# Substitutions in a nanobody directed at a cupin family protein

The target was a quercetin dioxygenase-like cupin family protein from Pseudomonadota.

Target sequence: MDREAFTESLTKDGFPEAVVTRKEPNVTMAVHTHPFEAKALILEGELHIVCGDEERLYQVGDVFHLAANKPHSERYGPNGVTYLVGRKE

Starting nanobody sequence, numbered sequentially along the chain: EVQLVESGGGVVQPGGSLRLSCAASGFTVNDVWAYWYRQAAGIERELIARIGRSGKIKYVDSVKGRFTISRDNSENTMYLQMNSLRAEDTGLYYCAAFILLDGGISGDEYWGQGTLVTVSS

All structures and binding effects described here were predicted computationally, and none was measured in an experiment.

## Round 1: p.Gly52Thr

Following p.Gly52Thr in CDR2, the complex with the target was predicted to be more stable. The starting design could not be placed reliably on the target, whereas the variant adopted a defined pose, with Thr52 hydrogen bonding to and resting against the target's loop residue Glu89. Threonine supplies a hydroxyl group and a small packing surface, both absent from glycine, which probably helped to anchor CDR2. The variant became the current lead.

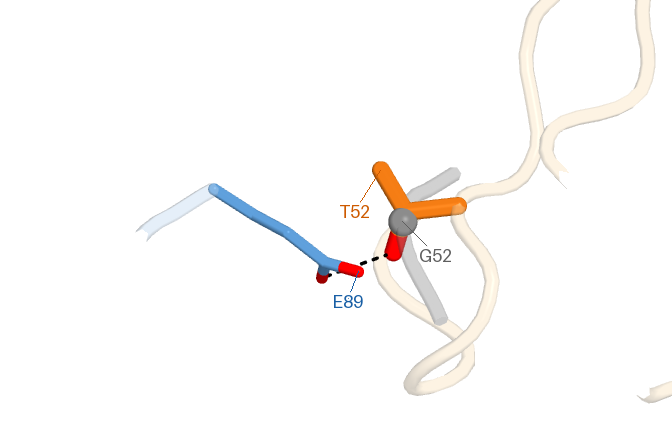
Close-up of p.Gly52Thr beside target Glu89, with the old residue in gray, the new side chain in orange and the target in blue. The close-ups each come from a single predicted structure, whose polar contacts are dashed; a bond that most other predictions lack is treated as absent in the text.

## Round 2: p.Ile105Val

The p.Ile105Val variant was predicted to bind the target far worse than the current lead. In CDR3, Ile105 had packed against the target's His34, Phe36, Phe64 and Glu74, and with valine no reliable binding mode emerged. Valine is only one carbon smaller, suggesting that this largely aromatic patch needed the full reach of isoleucine. Ile105 was kept.

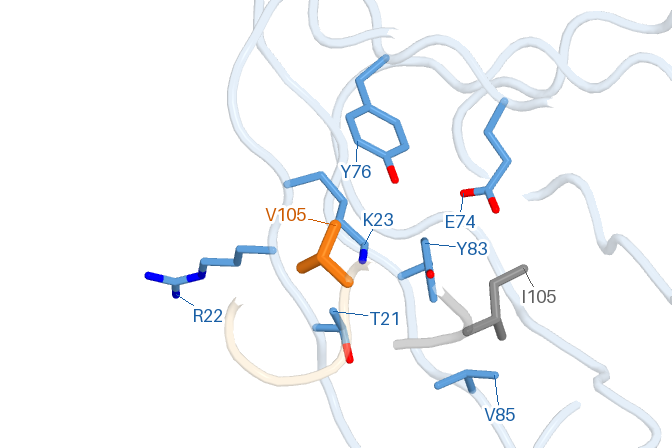
The p.Ile105Val variant laid onto the earlier pose, with target residues including Glu74, Tyr76, Tyr83 and Val85.

## Round 3: p.Gly103His

The change p.Gly103His in CDR3 left the binder's predicted hold on the target neither tighter nor looser. The backbone of Gly103 had hydrogen bonded to the target's strand residues Thr21 and Arg87. His103 preserved only the bond to Arg87, and the binder's Gly104 also lost its backbone bond to Thr21. The bonds to Thr21 therefore appeared dispensable, but histidine offered no advantage and was not carried forward.

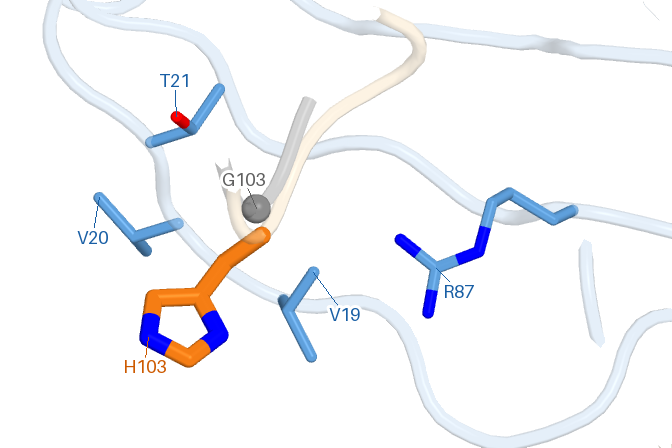
The p.Gly103His site with target Val19, Val20, Thr21 and Arg87.

## Round 4: p.Ser54Lys

With p.Ser54Lys in place, modelled binding was far weaker than for the current lead. In CDR2, Ser54 had hydrogen bonded to target Glu89 through both backbone and side chain. Although lysine could in principle pair with glutamate, the variant had no well-defined position on the target. A long, flexible side chain probably could not reproduce the close geometry of the serine hydroxyl, and Ser54 was retained.

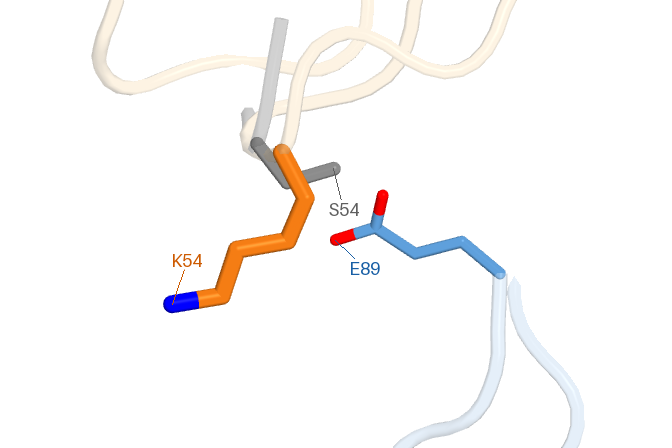
The p.Ser54Lys site with target Glu89.

## Round 5: p.Phe98Trp

Modelling suggested that, upon p.Phe98Trp in CDR3, the binder gained affinity for the target. Phe98 had lain against the target's loop residues His34 and Pro35, and Trp98 extended this contact to Phe36. The broader indole ring plausibly outweighed two losses elsewhere: the hydrogen bond from binder Trp33 to target Glu89, and the contact of binder Ile105 with target Phe64. The substitution joined Thr52 in the current lead.

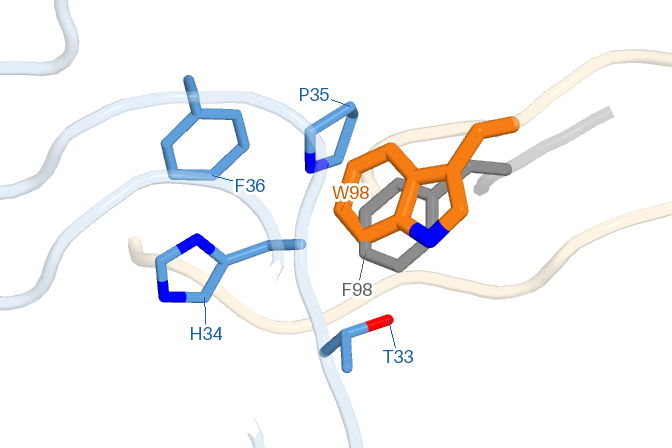
The p.Phe98Trp site with target Thr33, His34, Pro35 and Phe36.

## Round 6: p.Leu100Tyr

Following p.Leu100Tyr in CDR3, the complex was predicted to be much less stable. Leu100 had made nonpolar contact with target Phe36, and the tyrosine variant could not be positioned with confidence. A longer, rigid ring with a polar tip may have fitted poorly where a compact aliphatic group had sat. The current lead kept leucine.

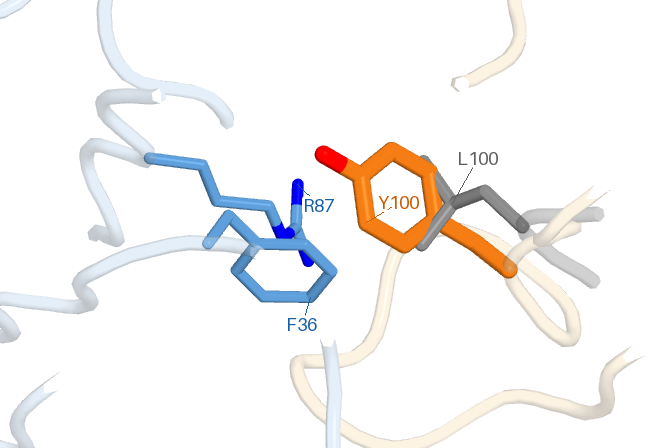
The p.Leu100Tyr site with target Phe36 and Arg87.

## Round 7: p.Arg53Phe

The p.Arg53Phe variant was expected to bind the target far worse. In CDR2, Arg53 had sat close to the target's Arg87, an apparently unfavorable pairing of positive charges, yet replacing it left no credible pose. That contact did not explain the result, although a bulky hydrophobic ring might have disturbed the neighboring binder residues that held target Glu89. Arg53 remained.

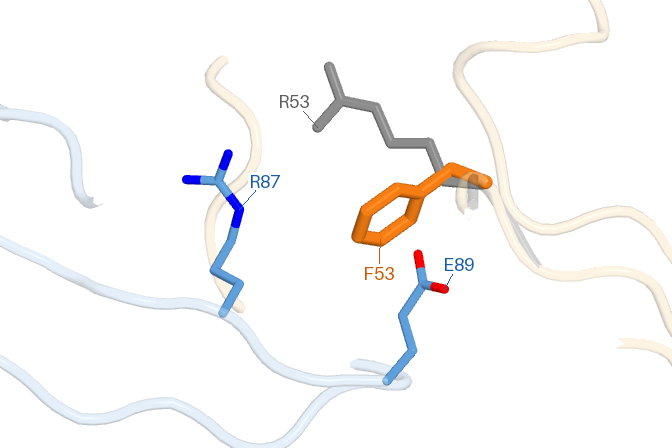
The p.Arg53Phe variant laid onto the earlier pose, with target Arg87 and Glu89.

## Round 8: p.Gly103Asp

The change p.Gly103Asp made the binder's computed hold on the target much looser. Gly103 had formed backbone hydrogen bonds to target Thr21 and Arg87, while the aspartate variant found no dependable placement. Since histidine had been tolerated here, the mere presence of a side chain was an unlikely cause. Another negative charge beside the binder's Asp102 may have been unfavorable in this version of CDR3. The substitution was not adopted in this round.

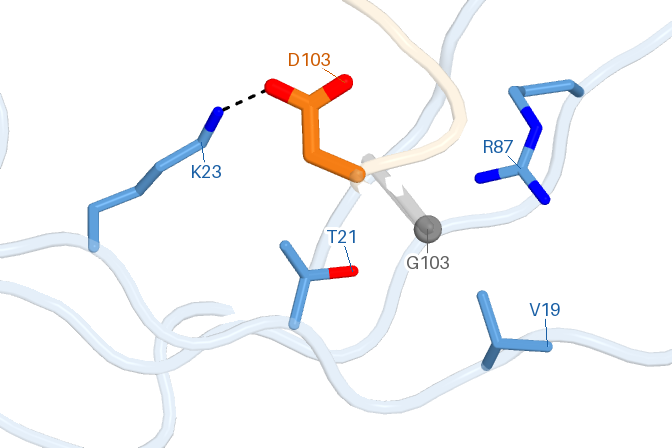
The p.Gly103Asp site with target Val19, Thr21, Lys23 and Arg87.

## Round 9: p.Tyr35Arg

With p.Tyr35Arg in place, predicted binding was much weaker than for the current lead. Tyr35, in CDR1, had only grazed target Pro35, too slight a contact to explain why the variant lacked a settled pose. The tyrosine may have supported the nanobody's own binding loops, or a positive charge may have been poorly accommodated there. Tyr35 was kept.

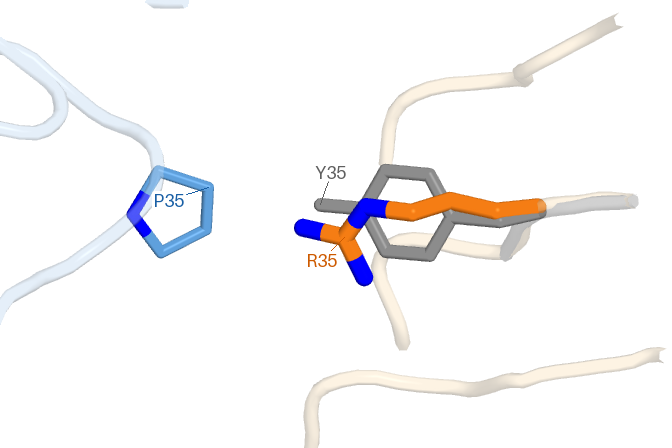
The p.Tyr35Arg variant laid onto the earlier pose, with target Pro35.

## Round 10: p.Thr52His

Modelling suggested that, upon p.Thr52His, the binder lost much of its affinity. Thr52 had provided both a hydrogen bond and close packing at target Glu89, and histidine, like the original glycine, gave no reliable complex. Histidine can also form hydrogen bonds, so the preference for threonine probably reflected its size and the placement of its hydroxyl. The current lead was unchanged.

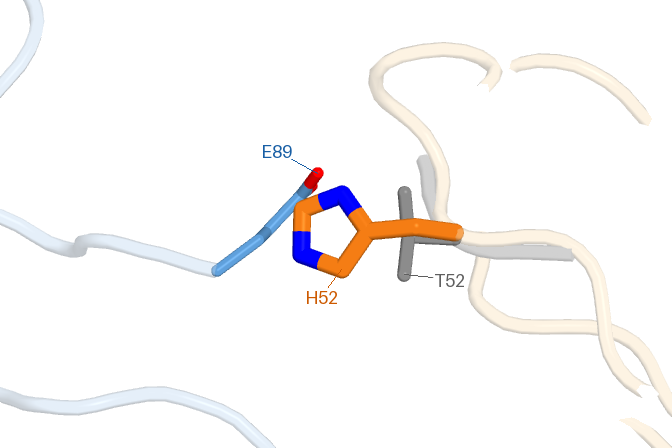
The p.Thr52His variant laid onto the earlier pose, with target Glu89.

## Round 11: p.Asp102Glu

Following p.Asp102Glu in CDR3, the modelled complex was less stable. Asp102 had formed a salt bridge with the target's strand residue Lys23, whereas Glu102 made no persistent contact with the target. The backbone bond from binder Gly103 to target Thr21 also disappeared. Because the charge was conserved, the extra methylene group had probably moved the carboxylate out of position. Asp102 was retained.

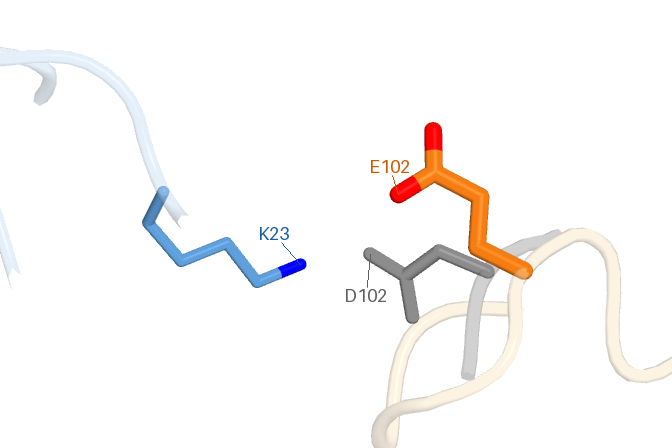
The p.Asp102Glu site with target Lys23.

## Round 12: p.Ser106Glu

The p.Ser106Glu variant was predicted to bind the target better. In CDR3, Ser106 had hydrogen bonded to target Lys23; Glu106 instead lay against the target's Met29 and hydrogen bonded to its His32, despite approaching the negative charge of its Glu74.

Elsewhere, binder Trp33 regained its hydrogen bond to target Glu89, and binder Ile105 gained contacts with target Phe64 and Val85, while Gly103 and Gly104 lost their backbone bonds to target Thr21. The benefit may thus have come partly from a wider adjustment of the interface. This variant became the current lead.

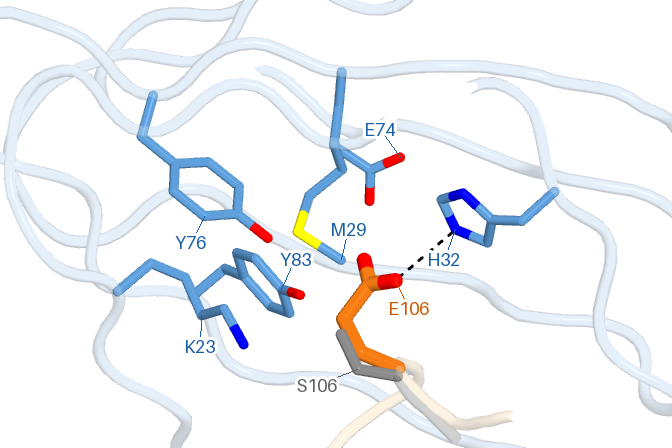
The p.Ser106Glu site with target residues including Lys23, Met29, His32 and Glu74.

## Round 13: p.Leu100Gln

The change p.Leu100Gln greatly loosened the binder's predicted hold on the target. In the current lead, Leu100 rested against target Arg87, and glutamine left the binding mode unresolved. Glutamine is close to leucine in size but polar. Together with the tyrosine result, this suggested a need for both moderate size and hydrophobic character, and Leu100 stayed.

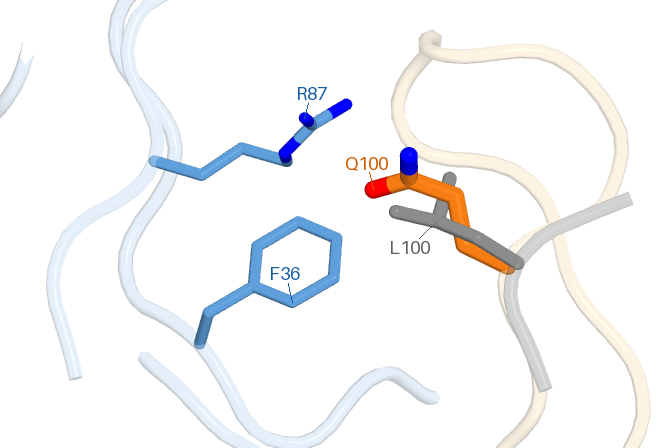
The p.Leu100Gln site with target Phe36 and Arg87.

## Round 14: p.Gly104Ile

With p.Gly104Ile in place, computed binding was far weaker than for the current lead. The backbone of Gly104 had hydrogen bonded to target Arg87, and no convincing pose was found with isoleucine. A branched side chain probably obstructed the close approach of CDR3 to the target's strands, or prevented a backbone conformation available to glycine. Gly104 was preserved.

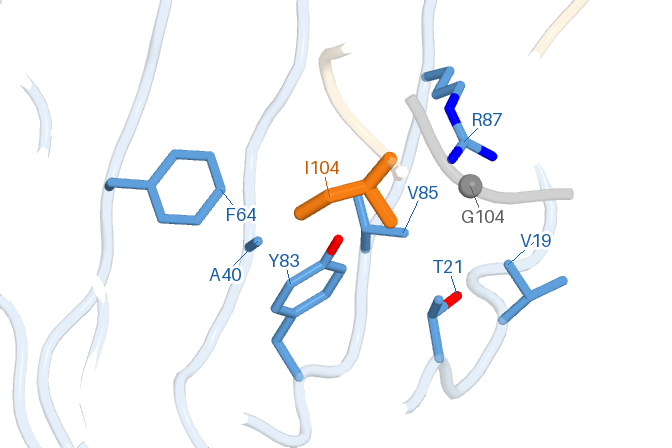
The p.Gly104Ile site with target residues including Val19, Thr21, Val85 and Arg87.

## Round 15: p.Gly103Asp/p.Glu109Lys

Modelling suggested that, upon p.Gly103Asp/p.Glu109Lys in CDR3, the binder gained affinity. Asp103 kept the backbone bond to target Arg87 that glycine had made, position 109 had no lasting target contact before or after, and binder Trp33 lost its hydrogen bond to target Glu89. These contacts did not account for the gain.

Lys109 may have offset the added negative charge of Asp103, which had fared very poorly alone in round 8. However, Glu106 had also been introduced since then, and Lys109 was never tested alone, so neither substitution could be credited separately. Both were carried into the current lead.

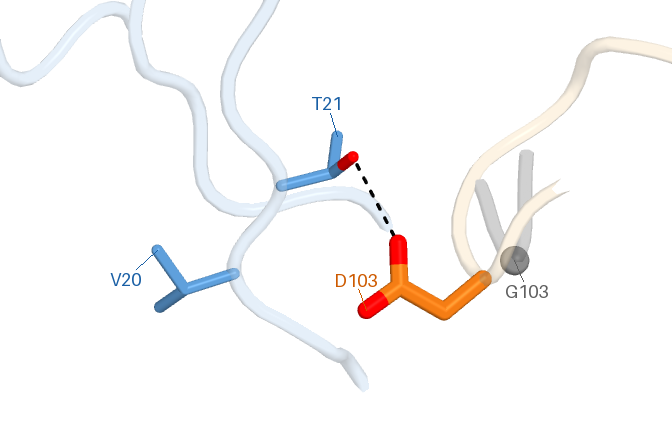
The p.Gly103Asp site with target Val20 and Thr21.

## Round 16: p.Glu106Ser

Following p.Glu106Ser, the complex was predicted to be about equally stable. The restored serine hydrogen bonded to target Lys23, giving up glutamate's contact with target Met29 and its proximity to target Glu74. Binder Asp103 took over the salt bridge to Lys23 from Asp102 and moved its backbone bond from target Arg87 to Thr21. Binder Arg53 gained a salt bridge to target Glu17, while Ile105 lost contact with target Phe64.

These exchanges apparently balanced, suggesting that the advantage of Glu106 depended on the surrounding sequence. The current lead kept glutamate.

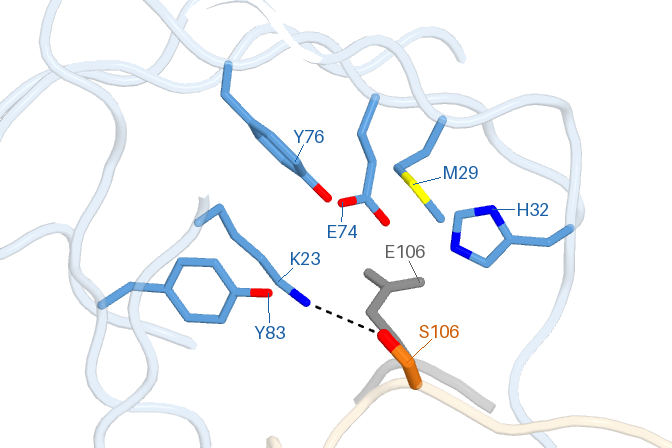
The p.Glu106Ser site with target residues including Lys23, Met29, His32 and Glu74.

## Round 17: p.Asp102Gln/p.Asp103Tyr

The p.Asp102Gln/p.Asp103Tyr variant was predicted to bind the target far worse. Asp102 had paired with target Lys23 and the Asp103 backbone with target Arg87, but the variant could not be placed reliably. Removing both carboxylates may have deprived Lys23 of a partner, and tyrosine may have crowded the loop, although the two effects could not be separated. Neither substitution was kept.

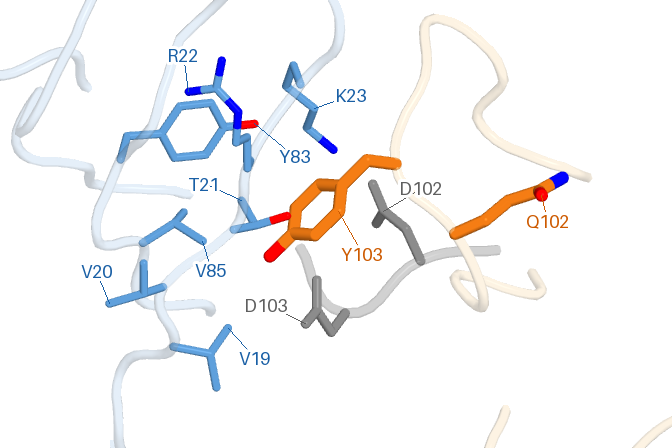
The p.Asp102Gln/p.Asp103Tyr variant laid onto the earlier pose, with target residues including Val19, Thr21, Lys23 and Tyr83.

## The combined design: p.Gly52Thr/p.Phe98Trp/p.Gly103Asp/p.Ser106Glu/p.Glu109Lys

The best design overall was the one from round 15. Its predicted binding was far better than that of the starting nanobody, and its interface was modelled with confidence.

Final sequence: EVQLVESGGGVVQPGGSLRLSCAASGFTVNDVWAYWYRQAAGIERELIARITRSGKIKYVDSVKGRFTISRDNSENTMYLQMNSLRAEDTGLYYCAAWILLDDGIEGDKYWGQGTLVTVSS

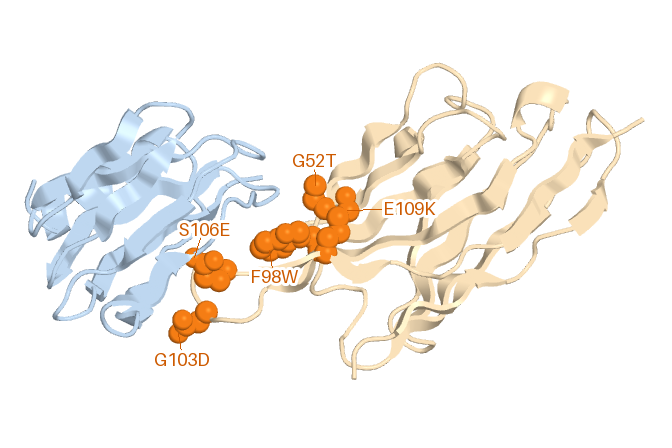
The whole final complex, with the target in pale blue, the binder in pale orange and the side chains that differ from the start as orange spheres.

## What the predictions favored against this target

The predictions favored small hydroxyl-bearing side chains at binder positions 52 and 54, where threonine and serine held target Glu89 together with the backbone of Arg53. They also favored closely fitted hydrophobic groups around the target's His34, Pro35 and Phe36: tryptophan at binder position 98, leucine at 100 and isoleucine at 105, the last also reaching target Phe64, Val85 and Arg87. Binder Trp33 shared in this packing but was never varied.

Along the target's strands, the preferred arrangement was a short acidic side chain at binder position 102 facing target Lys23, with the backbones of position 103 and Gly104 bonded to target Arg87. The value of the binder's Asp103 and Glu106 depended on context, and Asp103 was tolerated only in designs that also carried Lys109.

The predictions argued against larger side chains at binder positions 52, 54 and 104, tyrosine or glutamine at 100, a shorter side chain at 105, a longer acid at 102, and removal of both acids at 102 and 103. They also favored keeping the binder's Tyr35 and Arg53, whose replacements were far more costly than their contacts had suggested.